# Side-chain replacements in a minibinder against an Aureimonas PemK/MazF toxin

The target was a type II toxin-antitoxin system PemK/MazF family toxin from Aureimonas.

Target sequence: MLTAISSATLLRRSPSGTAKRTRRATPIFRRGDIVRVPFPFVETNRTRNRPGLVVSNGTTSSRFGLLWVVMITGAGHEPWPEDVDVGPSHADFGLAIPSRIRVAKIAAISASQASLVGQIDKTILDAVMKRVRAIVGLD

Starting binder sequence: GEEEEEEGELFEFTALDEDTAVVKFSPAATEENAARIAALIKSRGYENVILDLRDSAEKAREFYRIFKPSFRVREINVQ

All structures and effects reported here were computed with a structural model and, although plausible, remain unverified by measurement.

## The loop at position 10 and the first helix

With the replacements L10->M, N33->K and L40->I, the complex was predicted to be less stable. In the parent, binder L10 lay against target A91, G94 and A96, binder L40 against target L116, G118 and Q119, and binder N33 only grazed target A91. The variant could not be placed reliably. Reshaping either leucine may have spoiled its fit, but no replacement was tested alone, and the starting design remained the parent.

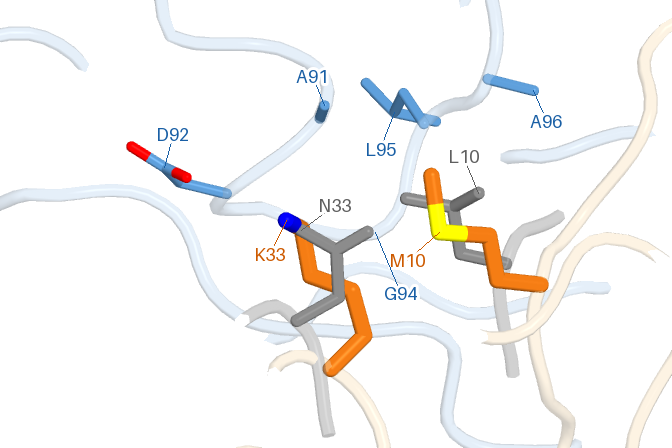
L10->M and N33->K near target A91, D92 and G94 to A96, with old side chains in gray, new ones in orange and target residues in blue. Each close-up shows one of several predicted models, with close polar atoms joined by dashes; a bond that most other predictions lack is treated as absent in the text.

The variant combining L10->Q, E18->D and S43->Q was predicted to bind worse, and it too was discarded. Binder E18 and S43 had made only marginal contact, near target R23 and R30 respectively. A polar glutamine at position 10 may have suited the alanine and glycine surface poorly, although the uncertain binding mode and the accompanying replacements left this unproven.

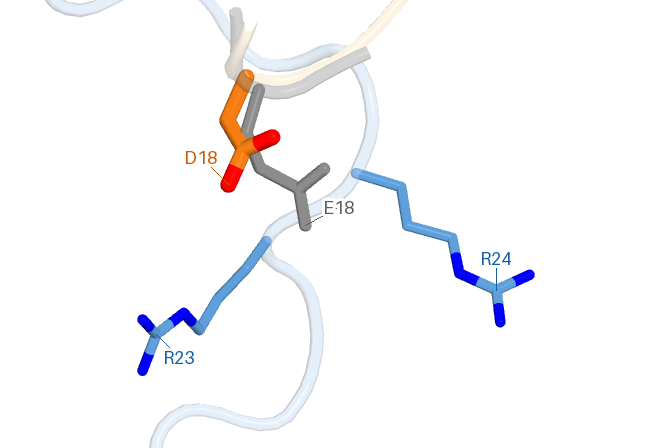
E18->D near target R23 and R24, with the variant laid onto the parent's pose.

For R44->N, the computed effect on binding was unfavorable. Binder R44 had formed a salt bridge with target D33 and a hydrogen bond to the backbone of target I28, while resting against the like-charged target R30. The model found no dependable arrangement for the variant. Asparagine presumably lacked the reach and charge for these interactions, and arginine was retained.

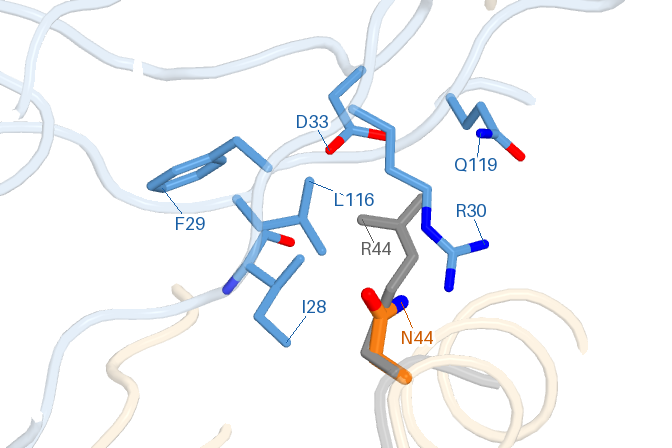
R44->N near target I28, F29, R30 and D33, with the variant laid onto the parent's pose.

## The first strand and the acidic loop before it

As for T14->K, the binder was predicted to hold the target more tightly. Binder T14 had no persistent contact, whereas the longer lysine just reached target S112 and S115. Elsewhere, binder E2 lost its hydrogen bond to target T73. These small changes did not clearly explain the gain. The variant became the parent.

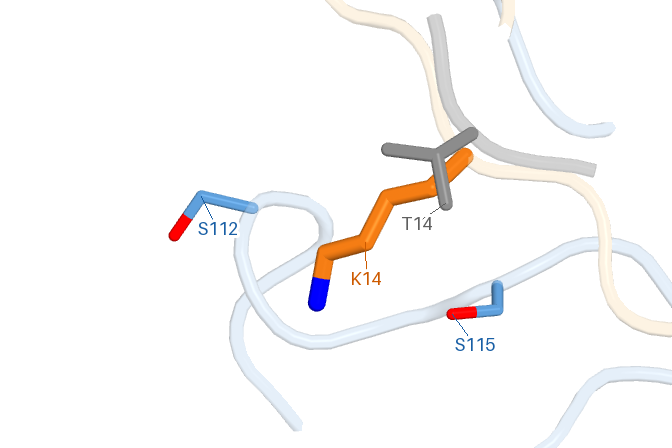
T14->K beside target S112 and S115.

Carrying G8->Y, the modelled complex appeared more stable than the parent. Binder G8 had offered only a backbone hydrogen bond to target A96. Tyrosine kept that bond, settled against target P51, L95 and I97, and formed a hydrogen bond to the backbone of target G74. Its ring probably covered a nonpolar patch that glycine had left empty, with the hydroxyl finding a polar partner. Binder F11 also gained contact with target G94, and binder E12 a salt bridge with target R36. Y8 was carried forward.

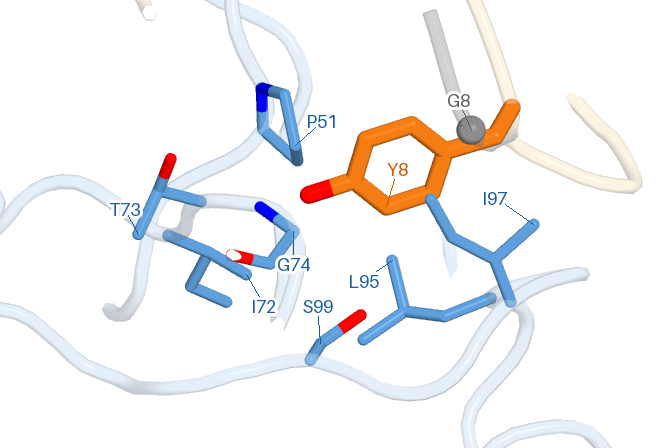
G8->Y among target P51, G74, L95 and I97.

With F13->V, predicted binding rose sharply. Both residues touched target L116 and paired with it through the backbone, so the contacts alone did not account for the size of the effect. The compact, beta-branched valine favors strand geometry and may have let the two backbones sit together more comfortably. Binder K14 gained a hydrogen bond to the backbone of target S112, while binder F11 lost contact with target G94. This variant became the parent.

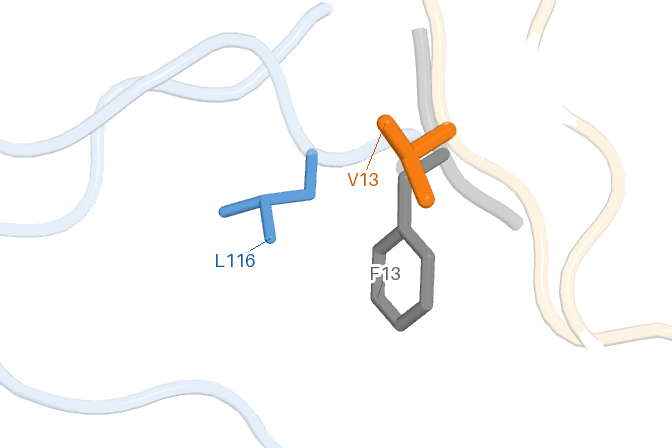
F13->V against target L116.

Introducing E9->R was expected to make the complex less stable. Binder E9 had formed a salt bridge with target R36 and lain against target P51 and V117. Arginine still touched target R36 and V117, but it put positive charge next to positive charge, the likely cause of the decline. The binder shifted, and its E2 lost contact with target M71 and T73. The replacement was not kept.

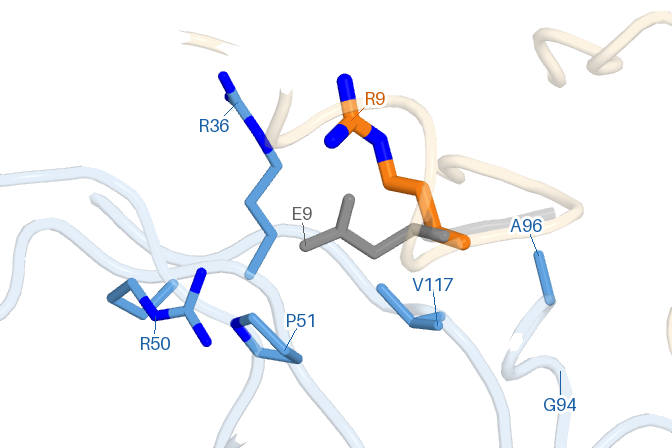
E9->R near target R36, P51 and V117.

## The second strand and the target's arginines

The V22->L variant was predicted to bind about as well as the parent. Neither residue at this position, in the binder's second strand, made lasting contact with the target. Binder E5 and Y8 gained hydrogen bonds to target T73, and binder K14 lost its bond to target S112, with no evident net effect. The parent was unchanged.

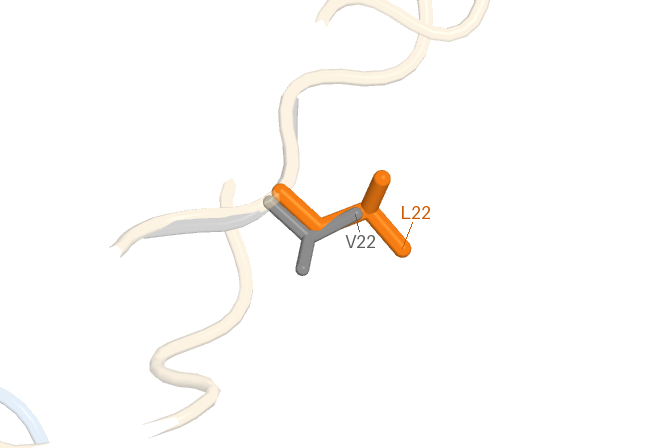
V22->L, with no target residue close enough to be drawn.

For E4->F, the predicted effect on binding was neutral. Glutamate and phenylalanine alike only brushed target R46 and R48, suggesting that neither a charge nor a ring was put to much use here. The neighboring binder E3 traded a backbone hydrogen bond to target R48 for a salt bridge, among other small adjustments. E4 was retained.

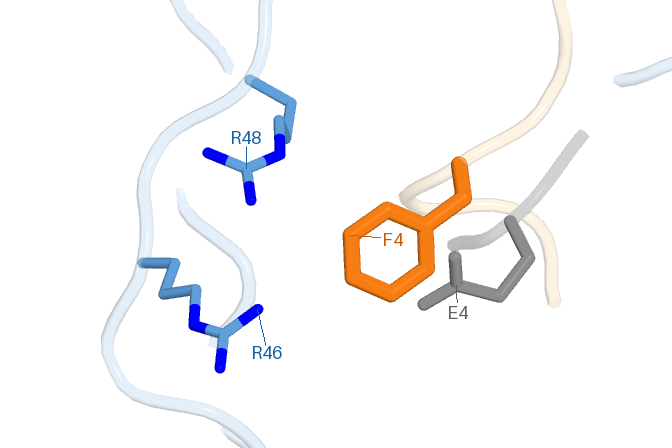
E4->F near target R46 and R48.

In the case of E7->Q, the modelled binder held the target much as the parent did. Binder E7 had formed a salt bridge with target R36, whereas glutamine only skimmed target R36 and A96. Binder E2 also lost contact with target M71 and T73. The bridge may have been dispensable because binder E9 and E12 could pair with the same arginine. The variant was not adopted.

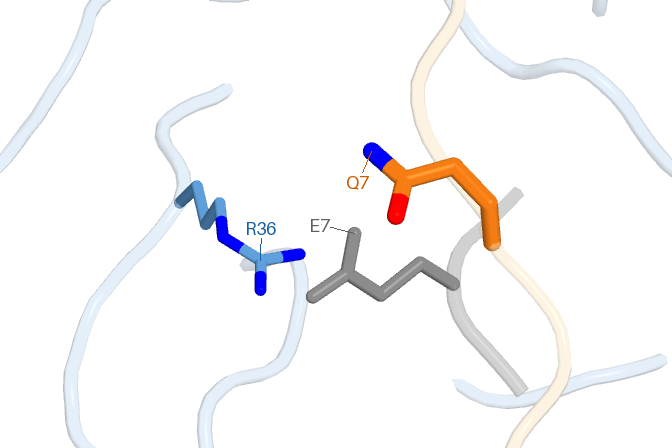
E7->Q near target R36.

Carrying E12->I, the predicted complex appeared as stable as the parent. Isoleucine stayed against target R36 but gave up the glutamate's salt bridge to it and hydrogen bond to target S115. The binder moved, bringing its Y8 against target R50 and its E2 away from target M71 and T73. The other glutamates near target R36, or isoleucine's preference for strands, may have offset the loss. The parent stood.

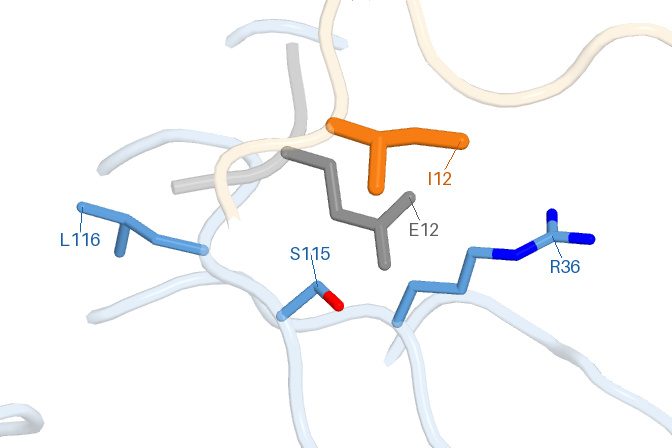
E12->I near target R36, S115 and L116.

## Around target A96 and the S115 to V117 strand

With Y8->E, V13->W and K14->S together, predicted binding fell steeply. Binder E8 only grazed target A96, having lost the tyrosine's nonpolar contacts and hydrogen bonds. Binder W13 touched target P27 and L116 but no longer paired with the L116 backbone, and binder S14 made no sustained contact. The binder was displaced, and its E5 and E7 also lost interactions. The result was consistent with the earlier gains at these positions, although it could not be apportioned among them. The variant was discarded.

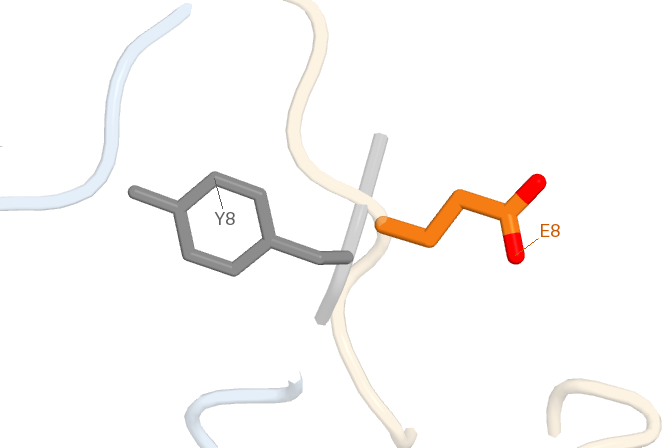
Y8->E, with the parent laid onto the new pose and no target residue close enough to be drawn.

On introducing E9->I, the complex was expected to be as stable as before. Isoleucine kept contact with target R36 and V117 without the salt bridge. Read alongside E9->R, this suggested that binder position 9 did not need a negative charge and that the earlier penalty had come from adding a positive one. E9 stayed in the parent.

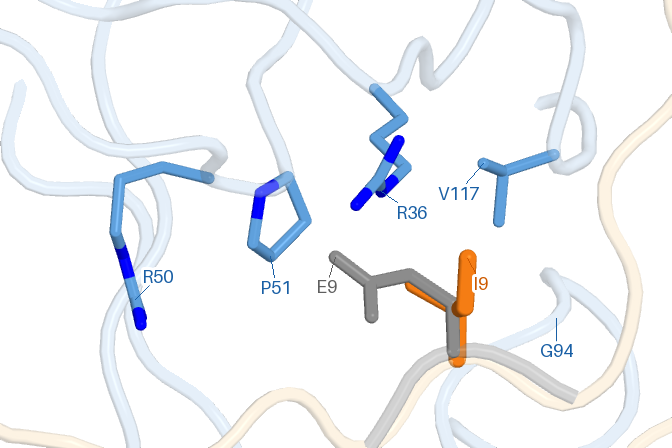
E9->I near target R36, P51 and V117.

The variant combining E6->G, F11->Q and V22->L was predicted to bind better. Binder F11 had only skirted target G94, L116 and V117, whereas glutamine formed a hydrogen bond to the V117 backbone. Binder position 6 stayed in marginal contact with target R50, and position 22 remained off the interface. Elsewhere, binder E3 gained a salt bridge with target R48, and binder E5 and N33 gained hydrogen bonds to target T73 and A91 respectively, while binder E2 left target T73. V22->L had been neutral alone, which pointed toward the new glutamine bond or a more flexible loop, but neither was isolated. All three replacements were carried forward.

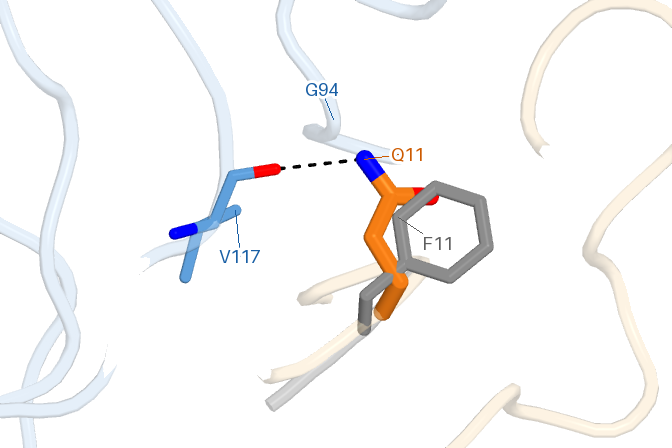
F11->Q near target G94 and V117.

## The N-terminus and contacts around target L116

For E2->D, E18->Q and L40->Y together, the computed effect was strongly unfavorable. Binder E2 had formed salt bridges with target R102 and K105 and touched target M71 and H77, whereas the shorter aspartate only brushed target F41. Binder Q18 lost the glutamate's salt bridge with target R23. Binder Y40 lay against target F29 and L116, giving up the leucine's contacts with target G118 and Q119. The binder shifted, and its E3 lost interactions with target T44 and R48. Any of the replacements could have contributed, and none was kept.

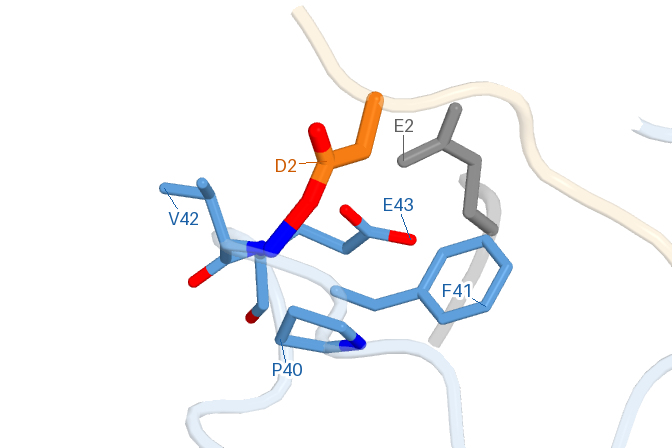
E2->D near target P40, F41, V42 and E43, with the parent laid onto the new pose.

As for the reversion V13->F, the binder was predicted to hold the target far more loosely. Phenylalanine preserved both the backbone pairing and the contact with target L116, but the binder moved and its E2 lost contact with target H77. This mirrored F13->V and supported the inference that a bulky ring here disturbed the seating of the strand. Valine was retained.

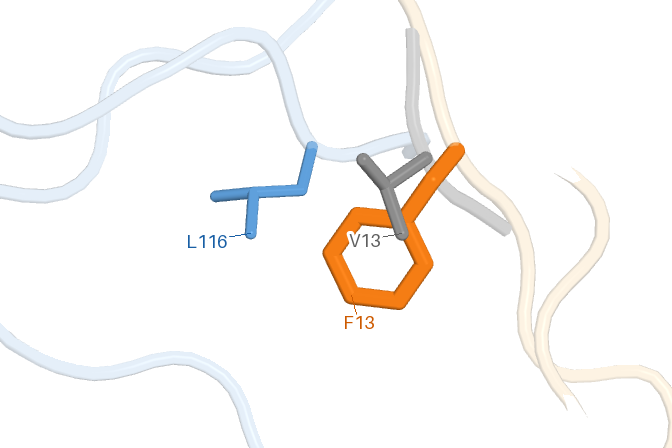
V13->F against target L116.

## The complete interface

The best design carried E6->G, G8->Y, F11->Q, F13->V, T14->K and V22->L. It was predicted to bind far better than the starting design, and its interface was modelled with confidence.

Final binder sequence: GEEEEGEYELQEVKALDEDTALVKFSPAATEENAARIAALIKSRGYENVILDLRDSAEKAREFYRIFKPSFRVREINVQ

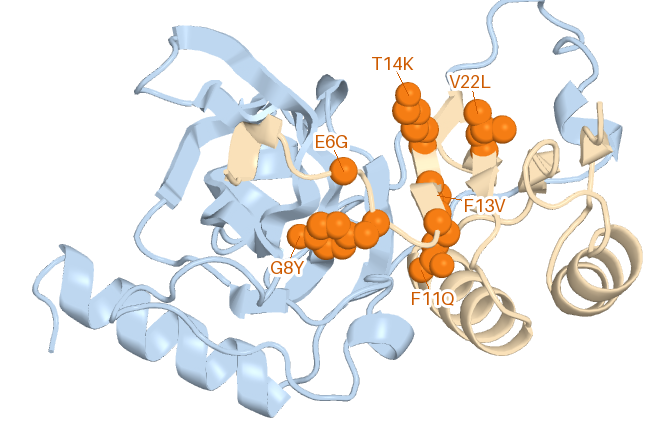
The whole final complex, with the target in pale blue, the binder in pale orange and the side chains that differ from the start as orange spheres.

The predictions favored an extended binder segment held by backbone hydrogen bonds from positions 8, 10 and 13 to target A96, G94 and L116. The clearest side-chain preferences were a compact valine at 13, a tyrosine at 8 to cover target P51, L95 and I97, a lysine at 14 near target S115, and an arginine at 44 to reach target D33 and I28.

The modelled interface also paired binder glutamates with basic target residues: E2 with R102 and K105, E3 with R46 and R48, E5 with R50, and E18 with R23. Binder R36 supplied the opposite charge for target D92. Glutamate at 2 and 18, leucine at 10 and 40, and glutamine at 11 were supported only by combined replacements, and E3, E5 and R36 of the binder were never varied. Binder positions 4 and 22 appeared tolerant, and the glutamates at 7, 9 and 12 could each be neutralized singly at no evident cost.

The predictions argued against a bulky aromatic residue at binder position 13, a positive charge at 9 beside target R36, and a short, neutral side chain at 44.